Mutating a nanobody against Soj, step by step

The target is Soj, the sporulation initiation inhibitor protein, here from Selenomonadaceae; it belongs to the ParA family of bacterial ATPases. The binder is a nanobody, a single antibody domain that meets its target through three loops, CDR1 to CDR3, with some help from the framework. Structures and binding outcomes alike are computed from modelled complexes, not measured, so whether any of these designs really binds is unknown. Residues are numbered sequentially along each chain.

Target sequence: MSTKIYAIANQKGGVGKTTTCHCLAAGLHAQGKKVLLIDLDPQSNLSVLCDAVTDAVNKDAVTMLELLSDKATFPDVIQPMEDYDIAPASMYLASIDSVLTDPIGRPFKLAEKITEANLRKKYDYIFIDCPPALGTLTSLAIVAADSVIIPAQADILSLQGVSQLYSTIQSARGHANKSLRIAGIVLTRFNARTKISREIHEMFLTAAKQMNTAVFKTQIREGTAIKETQASGENIFKAASNSNVAQDYKALTKEIFFPKEA

Starting design: DVQLVESGGGLVQPGGSLRLSCAASGDISSFSAMGWYRQAPGKQRELVATILSNGFAFYADSVKGRFTISRDNAKNTVYLQMNSLRPEDTAVYYCNAMPQSASGDTSRYWGQGTLVTVSS

Computed backbone of the complex, before any changes:
């Protein structure tokens, strides 16, 4: 099985990108898969959740900034963890446009670094956690990825954000990554209790079909398990094994990566 | 307080065309989404077409390719151009608008509806 690279993207913050990235990695590890996490978000939430050494902890830490600046290689950046490996972010990724000055080569830099380090021979899955923006860092991720997973809340502003990301994905498909797909939209913090929530869900289903993708059947329910994961420093399946959120991410992992055969 | 008023409904033969209009009393640029739903007798209201504030439009499968939604911010109006009409398109068509801050509450606005009848 060749390595599959997924970008976890949405321009809206607070939609569960980092949690989805972390929980899918832990879910795949539980299935015996070797996973690399790449954190491209200057806020470094995934890196902190993984207990990685970042430049906030150690000034001399080697991060994705050094990699993208040609000052390091992936073996220098990757930190092994119990459940996965991680390439941590830096707050200075916010200034990436000052670092990548070649306008023709800029969008390909991450893909080139992945190829140079032969990472597609070393991992089963690579997840790239994107910042909540549609700038250079997100472009680097989607040019390097095989597919995009889009976490979104079931509200109209989130649907508007998904449509904006879709335009960026189509541009990348046309110019830099012809085979790029949208794996699907996962509705997070979902509450199907109200009539308006069901109507917005229908809008997501309709919009996704027009984007040549789907809304995943598994929805991530609202719950406190994310706070427990953060407090303990363990993955959700250890920190909150009986929670609805843990069961939902387990089901989502199966839906995305181990679909039923007809 | 936003009011939505639909117009343009009527009786039309199969294969014919109609253009529905939805005039808003307020600035439609303040809505994240505007769209059209329809309800046939004895059926649940269903999504027909939606246009987001950034211009992204999407359609129910049953109308894709035949219907076009558009907006004119200067006139505070959203249109539904309906071509190649079929008897199953017969319904009351409702305009809908959702503000940028819409969530699980009552901030959604509906028009009164306009009847479209497609019959030979």

The nanobody sits mostly on target helices. The target offers an oily patch (I156, L159, M203), polar residues around it (Q160, S163, Q210) and charged ones (E199, E202, K209). In the starting design, the binder's S32 and A33 in CDR1 touch the target's I156. In CDR2, T50 meets M203, L52 meets L159, S53 and N54 hydrogen-bond to Q160 and S163, F56 covers S163, Y166 and M211, and F58 spreads over L159, M203, T206, A207 and Q210. Binder framework residue L47 leans on the target's M203 and T206, while D61 forms a salt bridge with K209. In CDR3, M98 reaches I156, I200 and M203, and R108 pairs with E199. This design is the first baseline; each step mutates the current baseline, which changes only when a step improves on it.

1. What happens when S53Y puts a large aromatic ring in CDR2 in place of a small polar side chain?
Prediction: S53Y performs about as well as the baseline in silico, so the baseline stays. S53 hydrogen-bonds to the target's Q160, whereas Y53 only grazes it. The binder's L52 picks up contact with Q160 while L47 loses M203. The likely inference is that the lost hydrogen bond is worth little here.

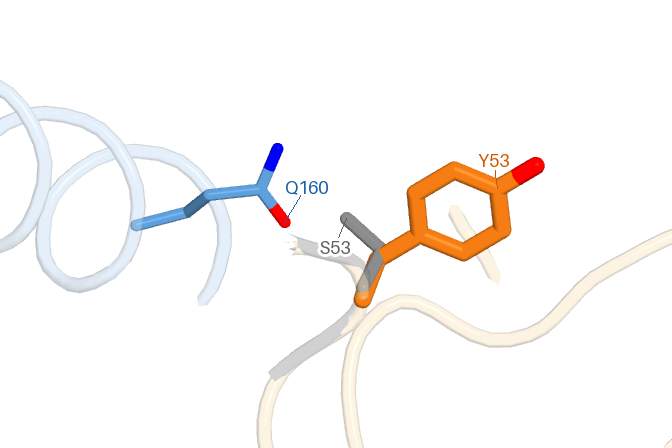
S53Y, with the old side chain in gray, the new one in orange and target residue Q160 in blue. These views use one predicted model apiece and draw its polar contacts as dashes; a bond that most other predictions lack is treated as absent in the text.

2. Does a longer, oily side chain in CDR1 help, as in A33M?
Prediction: A33M is less likely to bind than the baseline, by the model, and is dropped. A33 touches only the target's I156; M33 touches I156 and M203. Yet the binder's L47 loses its own contact with M203. Perhaps the added bulk crowds a space that suits a small residue.

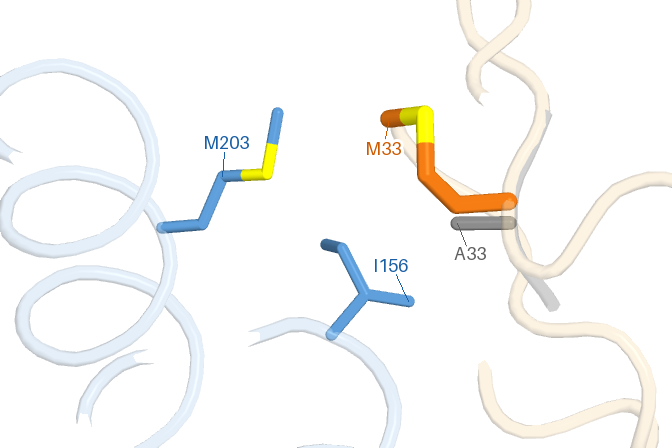
A33M beside target residues I156 and M203.

3. What if CDR1 takes A33L while CDR2 takes N54D, which adds a negative charge?
Prediction: A33L/N54D underperforms the baseline in silico, and the baseline stays. L33 reaches the target's I156 and M203, and D54 keeps the hydrogen bond to S163 that N54 makes. Meanwhile the binder's S32 loses I156 and L47 loses M203. Crowding by L33 is a plausible inference, but the two mutations cannot be separated here.

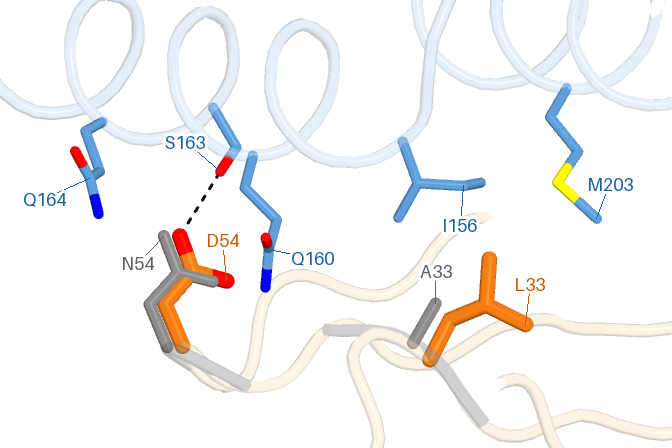
A33L and N54D, with target residues I156, Q160, S163, Q164 and M203.

4. How does S32T/F58I fare, adding a methyl group in CDR1 and trading an aromatic ring for a smaller branched side chain in CDR2?
Prediction: S32T/F58I is more likely to bind than the baseline, by the model, and becomes the new baseline. T32 still touches the target's I156. I58 keeps T206 and A207 but gives up the L159, M203 and Q210 contacts of F58. Around them, the binder's Y37 gains E199, L47 exchanges M203 for E202, and L52 gains Q160. One inference is that the smaller I58 lets neighbours settle closer, though the gain belongs to the pair.

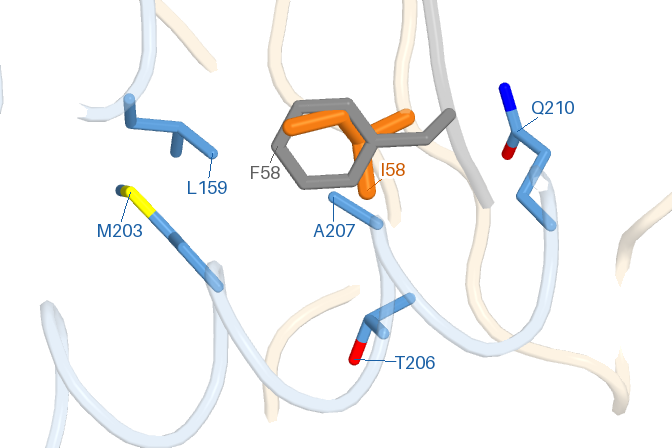
F58I, with target residues L159, M203, T206, A207 and Q210.

5. Can S101L, a swap from small and polar to oily, find a place in CDR3?
Prediction: S101L underperforms the baseline in silico and is not kept. S101 just brushes the target's L157, and L101 has no lasting contact at all. The binder's T32 gains L157, but M98 loses E199. Presumably an oily side chain without an oily partner brings little benefit.

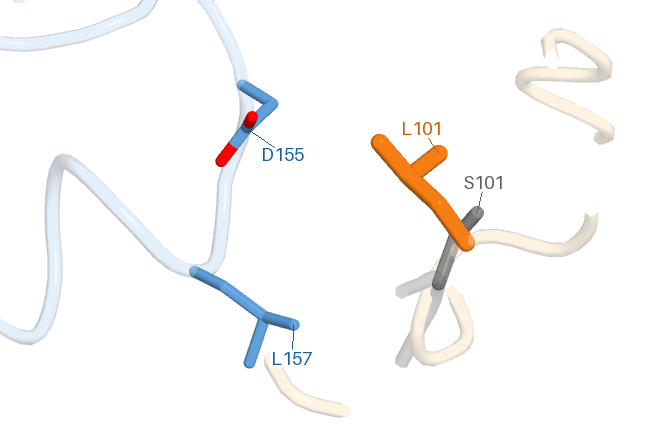
S101L, with target residues D155 and L157.

6. Would T50H, with its larger aromatic ring, change anything in CDR2?
Prediction: T50H is level with the baseline in silico, and the baseline stays. Both T50 and H50 rest against the target's M203, and the binder's M98 adds contact with I200. The similar contact with M203 fits the similar result.

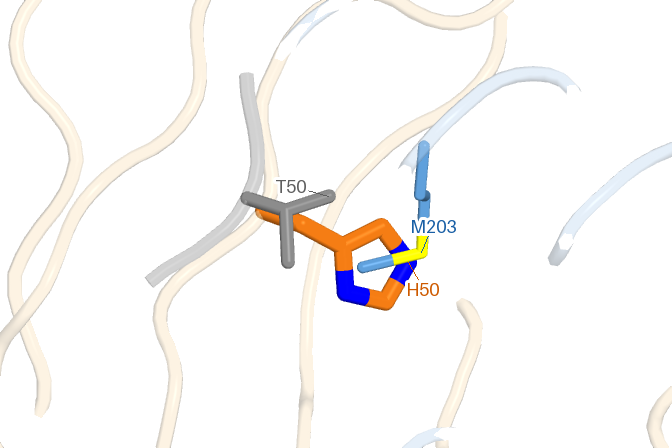
T50H beside target residue M203.

7. What do two charged side chains do when A57E goes into CDR2 and P99R into CDR3?
Prediction: A57E/P99R outperforms the baseline in silico and is carried forward as the new one. E57 keeps the backbone hydrogen bond that A57 makes to the target's Q210, and neither P99 nor R99 has a lasting target contact. Nearby, the binder's L47 regains M203, and T106 and R108 gain I196, while Y37 loses E199 and R108 loses a hydrogen bond to S197. The contacts do not explain the gain clearly, nor show which mutation matters.

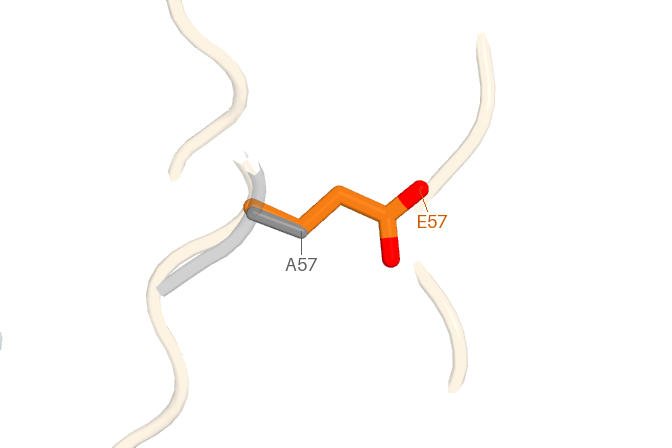
A57E, where no target residue is close enough to be drawn.

8. Does A33L, now on its own, suit the current baseline?
Prediction: A33L is less likely to bind, by the model, so the baseline stays. L33 again adds the target's M203 to the I156 contact of A33. The binder's T32, N54 and F56 gain Q160, Q164 and Y166 respectively, but L47 loses both E202 and M203. As with A33M, the inference is that bulk here displaces a neighbour.

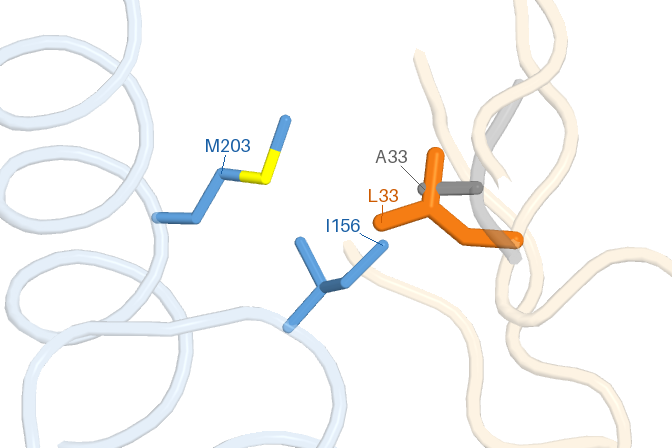
A33L, with target residues I156 and M203.

9. Can CDR2 do with less aromatic surface, as in F56S/Y59Q?
Prediction: F56S/Y59Q underperforms the baseline in silico and is set aside. F56 lies against the target's S163 and M211; S56 hydrogen-bonds to S163 but no longer reaches M211. Q59 keeps the backbone hydrogen bond of Y59 to Q210, and the binder's I58 gains L159. A small polar side chain probably cannot replace the oily surface of phenylalanine, though Y59Q may share the blame.

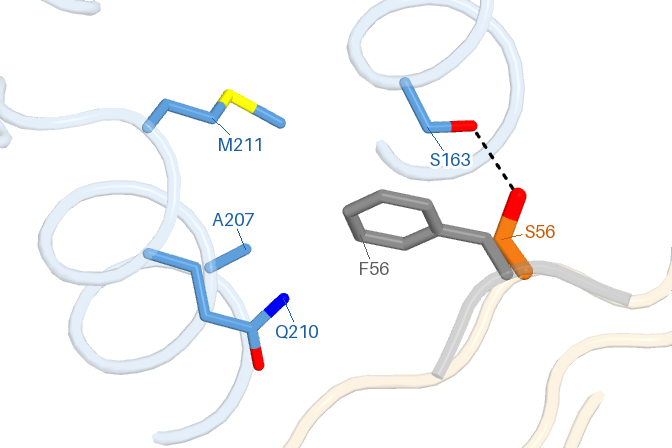
F56S, with target residues S163, A207, Q210 and M211.

10. What follows from trimming both CDR1 and CDR2 with T32G/F56T?
Prediction: T32G/F56T is far less likely to bind than the baseline, by the model, and goes no further. T32 touches the target's I156 and L157, while G32 merely skims I156 and Q160. T56 hydrogen-bonds to S163 and stays against it, but loses the M211 contact of F56. The binder's I58 gains L159. Losing side-chain surface at two places plausibly explains the large drop, without dividing it between them.

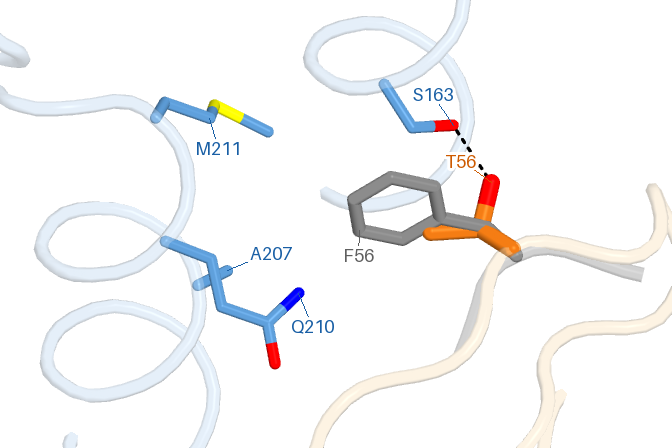
F56T, with target residues S163, A207, Q210 and M211.

11. Is the methyl group of T50 needed, or will T50S do in CDR2?
Prediction: T50S matches the baseline in silico, and the baseline stays. T50 makes only slight contact with the target's M203, and so does S50. The binder's M98 gains I196. With so little contact at stake, a small change in size would be expected to matter little.

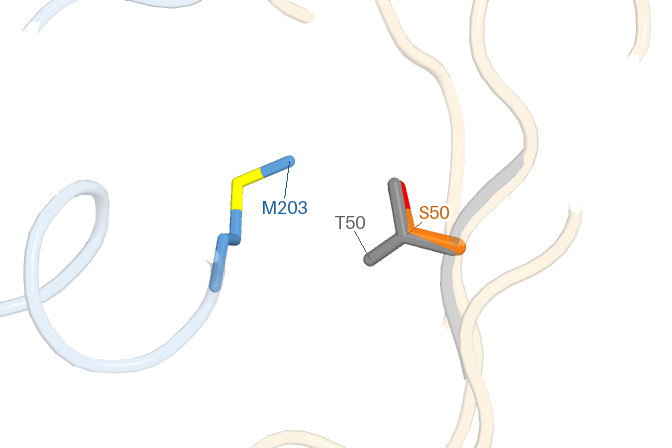
T50S beside target residue M203.

12. How does CDR2 respond to two polar replacements, N54S/F56Q?
Prediction: N54S/F56Q is less likely to bind than the baseline, by the model, and is not adopted. N54 touches the target's Q160 and hydrogen-bonds to S163; S54 stays by Q160, with a backbone hydrogen bond to it, but loses S163. Q56 hydrogen-bonds to S163 and gives up the M211 contact of F56. The binder's E57 also loses its backbone hydrogen bond to Q210. Swapping oily surface for polarity may be costly here, but the mutations came together.

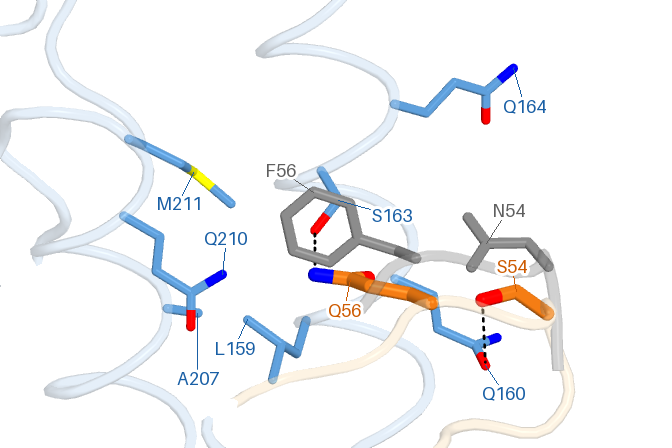
N54S and F56Q, with target residues L159, Q160, S163, Q164, A207, Q210 and M211.

13. Does a much larger ring help CDR2 when L52W is joined by the subtle reshaping of I58L?
Prediction: L52W/I58L underperforms the baseline in silico, so the baseline remains. L52 touches the target's L159 and Q160; W52 adds I156 and M203. L58 keeps the T206 and A207 contacts of I58. However, the binder's A33 loses I156 and L47 loses E202. Perhaps the large ring pushes its neighbours aside, so that more contact at one position does not mean a better whole.

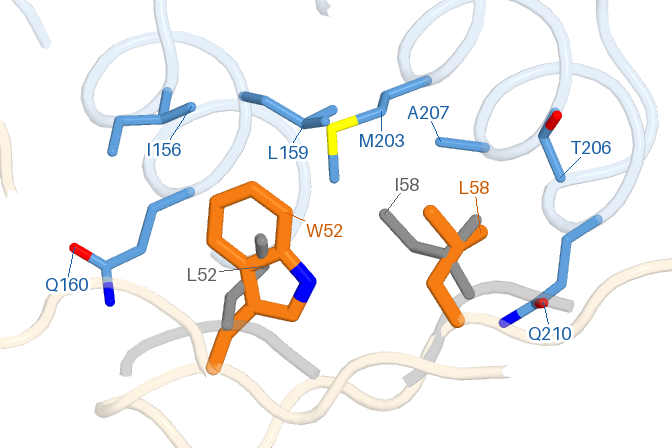
L52W and I58L, with target residues I156, L159, Q160, M203, T206, A207 and Q210.

14. Can proline stand in at two positions, L52P in CDR2 and R108P in CDR3?
Prediction: L52P/R108P comes out even with the baseline in silico, and the baseline is unchanged. P52 keeps the target's Q160 but loses the L159 contact of L52. R108 touches I196 and forms a salt bridge with E199; P108 does neither. The binder's Y37 gains E199, M98 gains I200, and R45 gains a backbone hydrogen bond to R198. These gains may offset the losses.

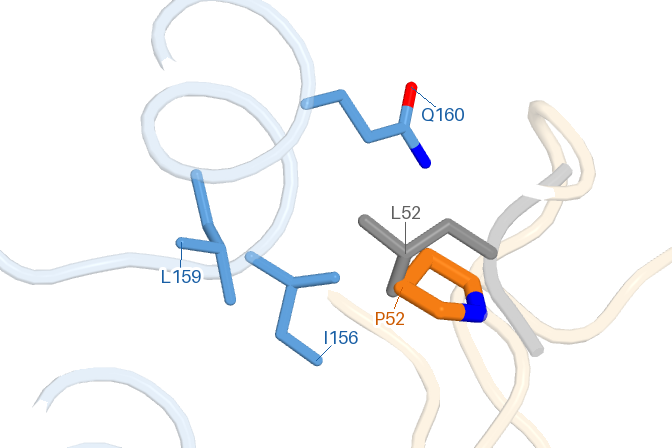
L52P, with target residues I156, L159 and Q160.

15. What if F56S in CDR2 is paired with T106I, a more oily side chain in CDR3?
Prediction: F56S/T106I is less likely to bind, by the model, and the baseline stays. S56 hydrogen-bonds to the target's S163 but loses the M211 contact of F56. T106 touches I196, whereas I106 touches I200. The binder's I58 gains L159. Lost oily surface at position 56 is again a reasonable inference, with T106I as a possible contributor.

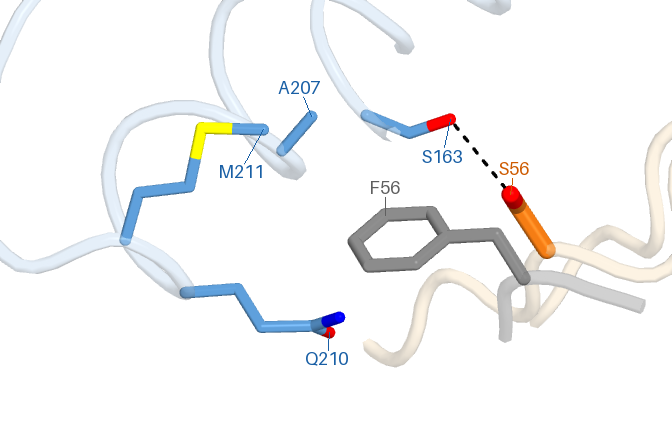
F56S, with target residues S163, A207, Q210 and M211.

16. How does the baseline take S53D, a new negative charge in CDR2, together with T106A, a trimmed side chain in CDR3?
Prediction: S53D/T106A holds level with the baseline in silico, and nothing is carried forward. D53 scarcely meets the target's Q160, to which S53 hydrogen-bonds, and A106 loses the I196 contact of T106. The binder's R108 no longer rests against I196 or E199, but Y37 and W110 now touch E199 and R45 gains a backbone hydrogen bond to R198. Losses and gains may roughly cancel.

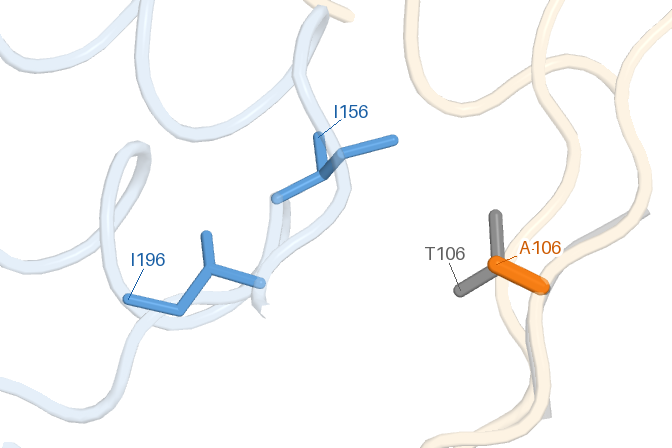
T106A, with target residues I156 and I196.

17. What does R108N do in CDR3, replacing a long positive side chain with a short neutral one?
Prediction: R108N outperforms the baseline in silico and becomes the new baseline. R108 touches the target's I196 and forms a salt bridge with E199; N108 hardly reaches E199. The binder's Y37 and W110 now rest against E199, while T106 loses I196. Apparently this salt bridge is dispensable, perhaps because the aromatic residues take over at E199.

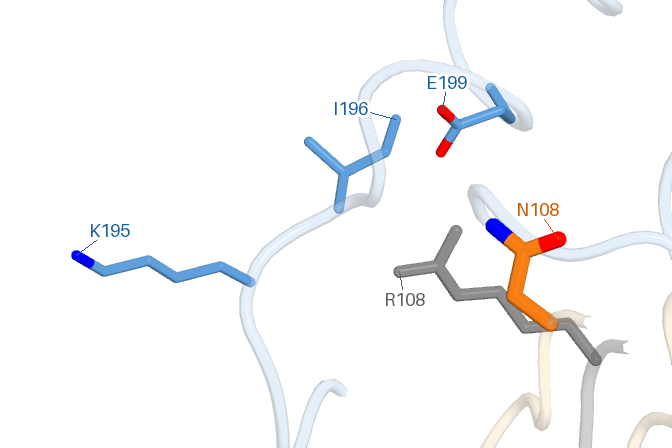
R108N, with target residues K195, I196 and E199.

The final design carries S32T/F58I, A57E/P99R and R108N, and is far more likely to bind than the starting design, by the model.

Final design: DVQLVESGGGLVQPGGSLRLSCAASGDISSFTAMGWYRQAPGKQRELVATILSNGFEIYADSVKGRFTISRDNAKNTVYLQMNSLRPEDTAVYYCNAMRQSASGDTSNYWGQGTLVTVSS

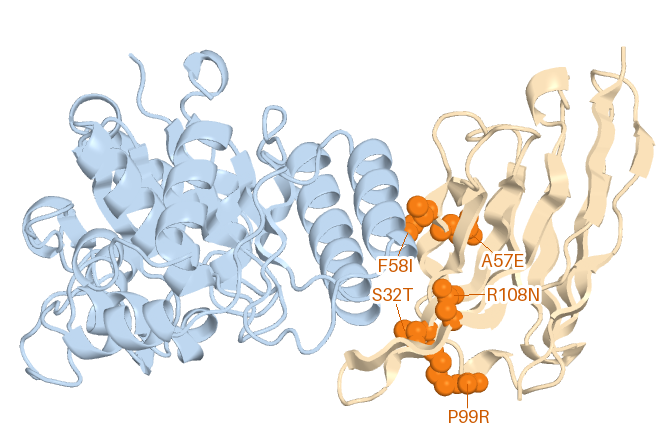
The whole final complex, with the target in pale blue, the binder in pale orange and the side chains that differ from the start as orange spheres.

What does this target want from a binder? The predictions favor a small residue at position 33: alanine sits against the target's I156, and both leucine and methionine do worse there on their own. They also favor phenylalanine at 56, against S163 and M211. Serine, threonine and glutamine all lose M211 and all do worse, though always alongside another mutation. At 32, threonine belongs to a winning pair and glycine to the worst one, so a side chain touching I156 seems useful, without proof from a single mutation.

Isoleucine at 58, against T206 and A207, also rests on a paired gain, as do glutamate at 57 and arginine at 99. Position 52 keeps its leucine: tryptophan does worse and proline about the same, each in company. Positions 50 and 53 look tolerant, and the hydrogen bond from S53 to Q160 seems expendable. At 108, asparagine is favored over arginine, even at the cost of a salt bridge with E199, which Y37 and W110 touch in the final model.

What the predictions advise avoiding is bulk at 33, an oily leucine at 101 and polar replacements for F56. More contact from one side chain is no guarantee of a better design, as positions 33 and 52 suggest; its neighbours need to keep their places too.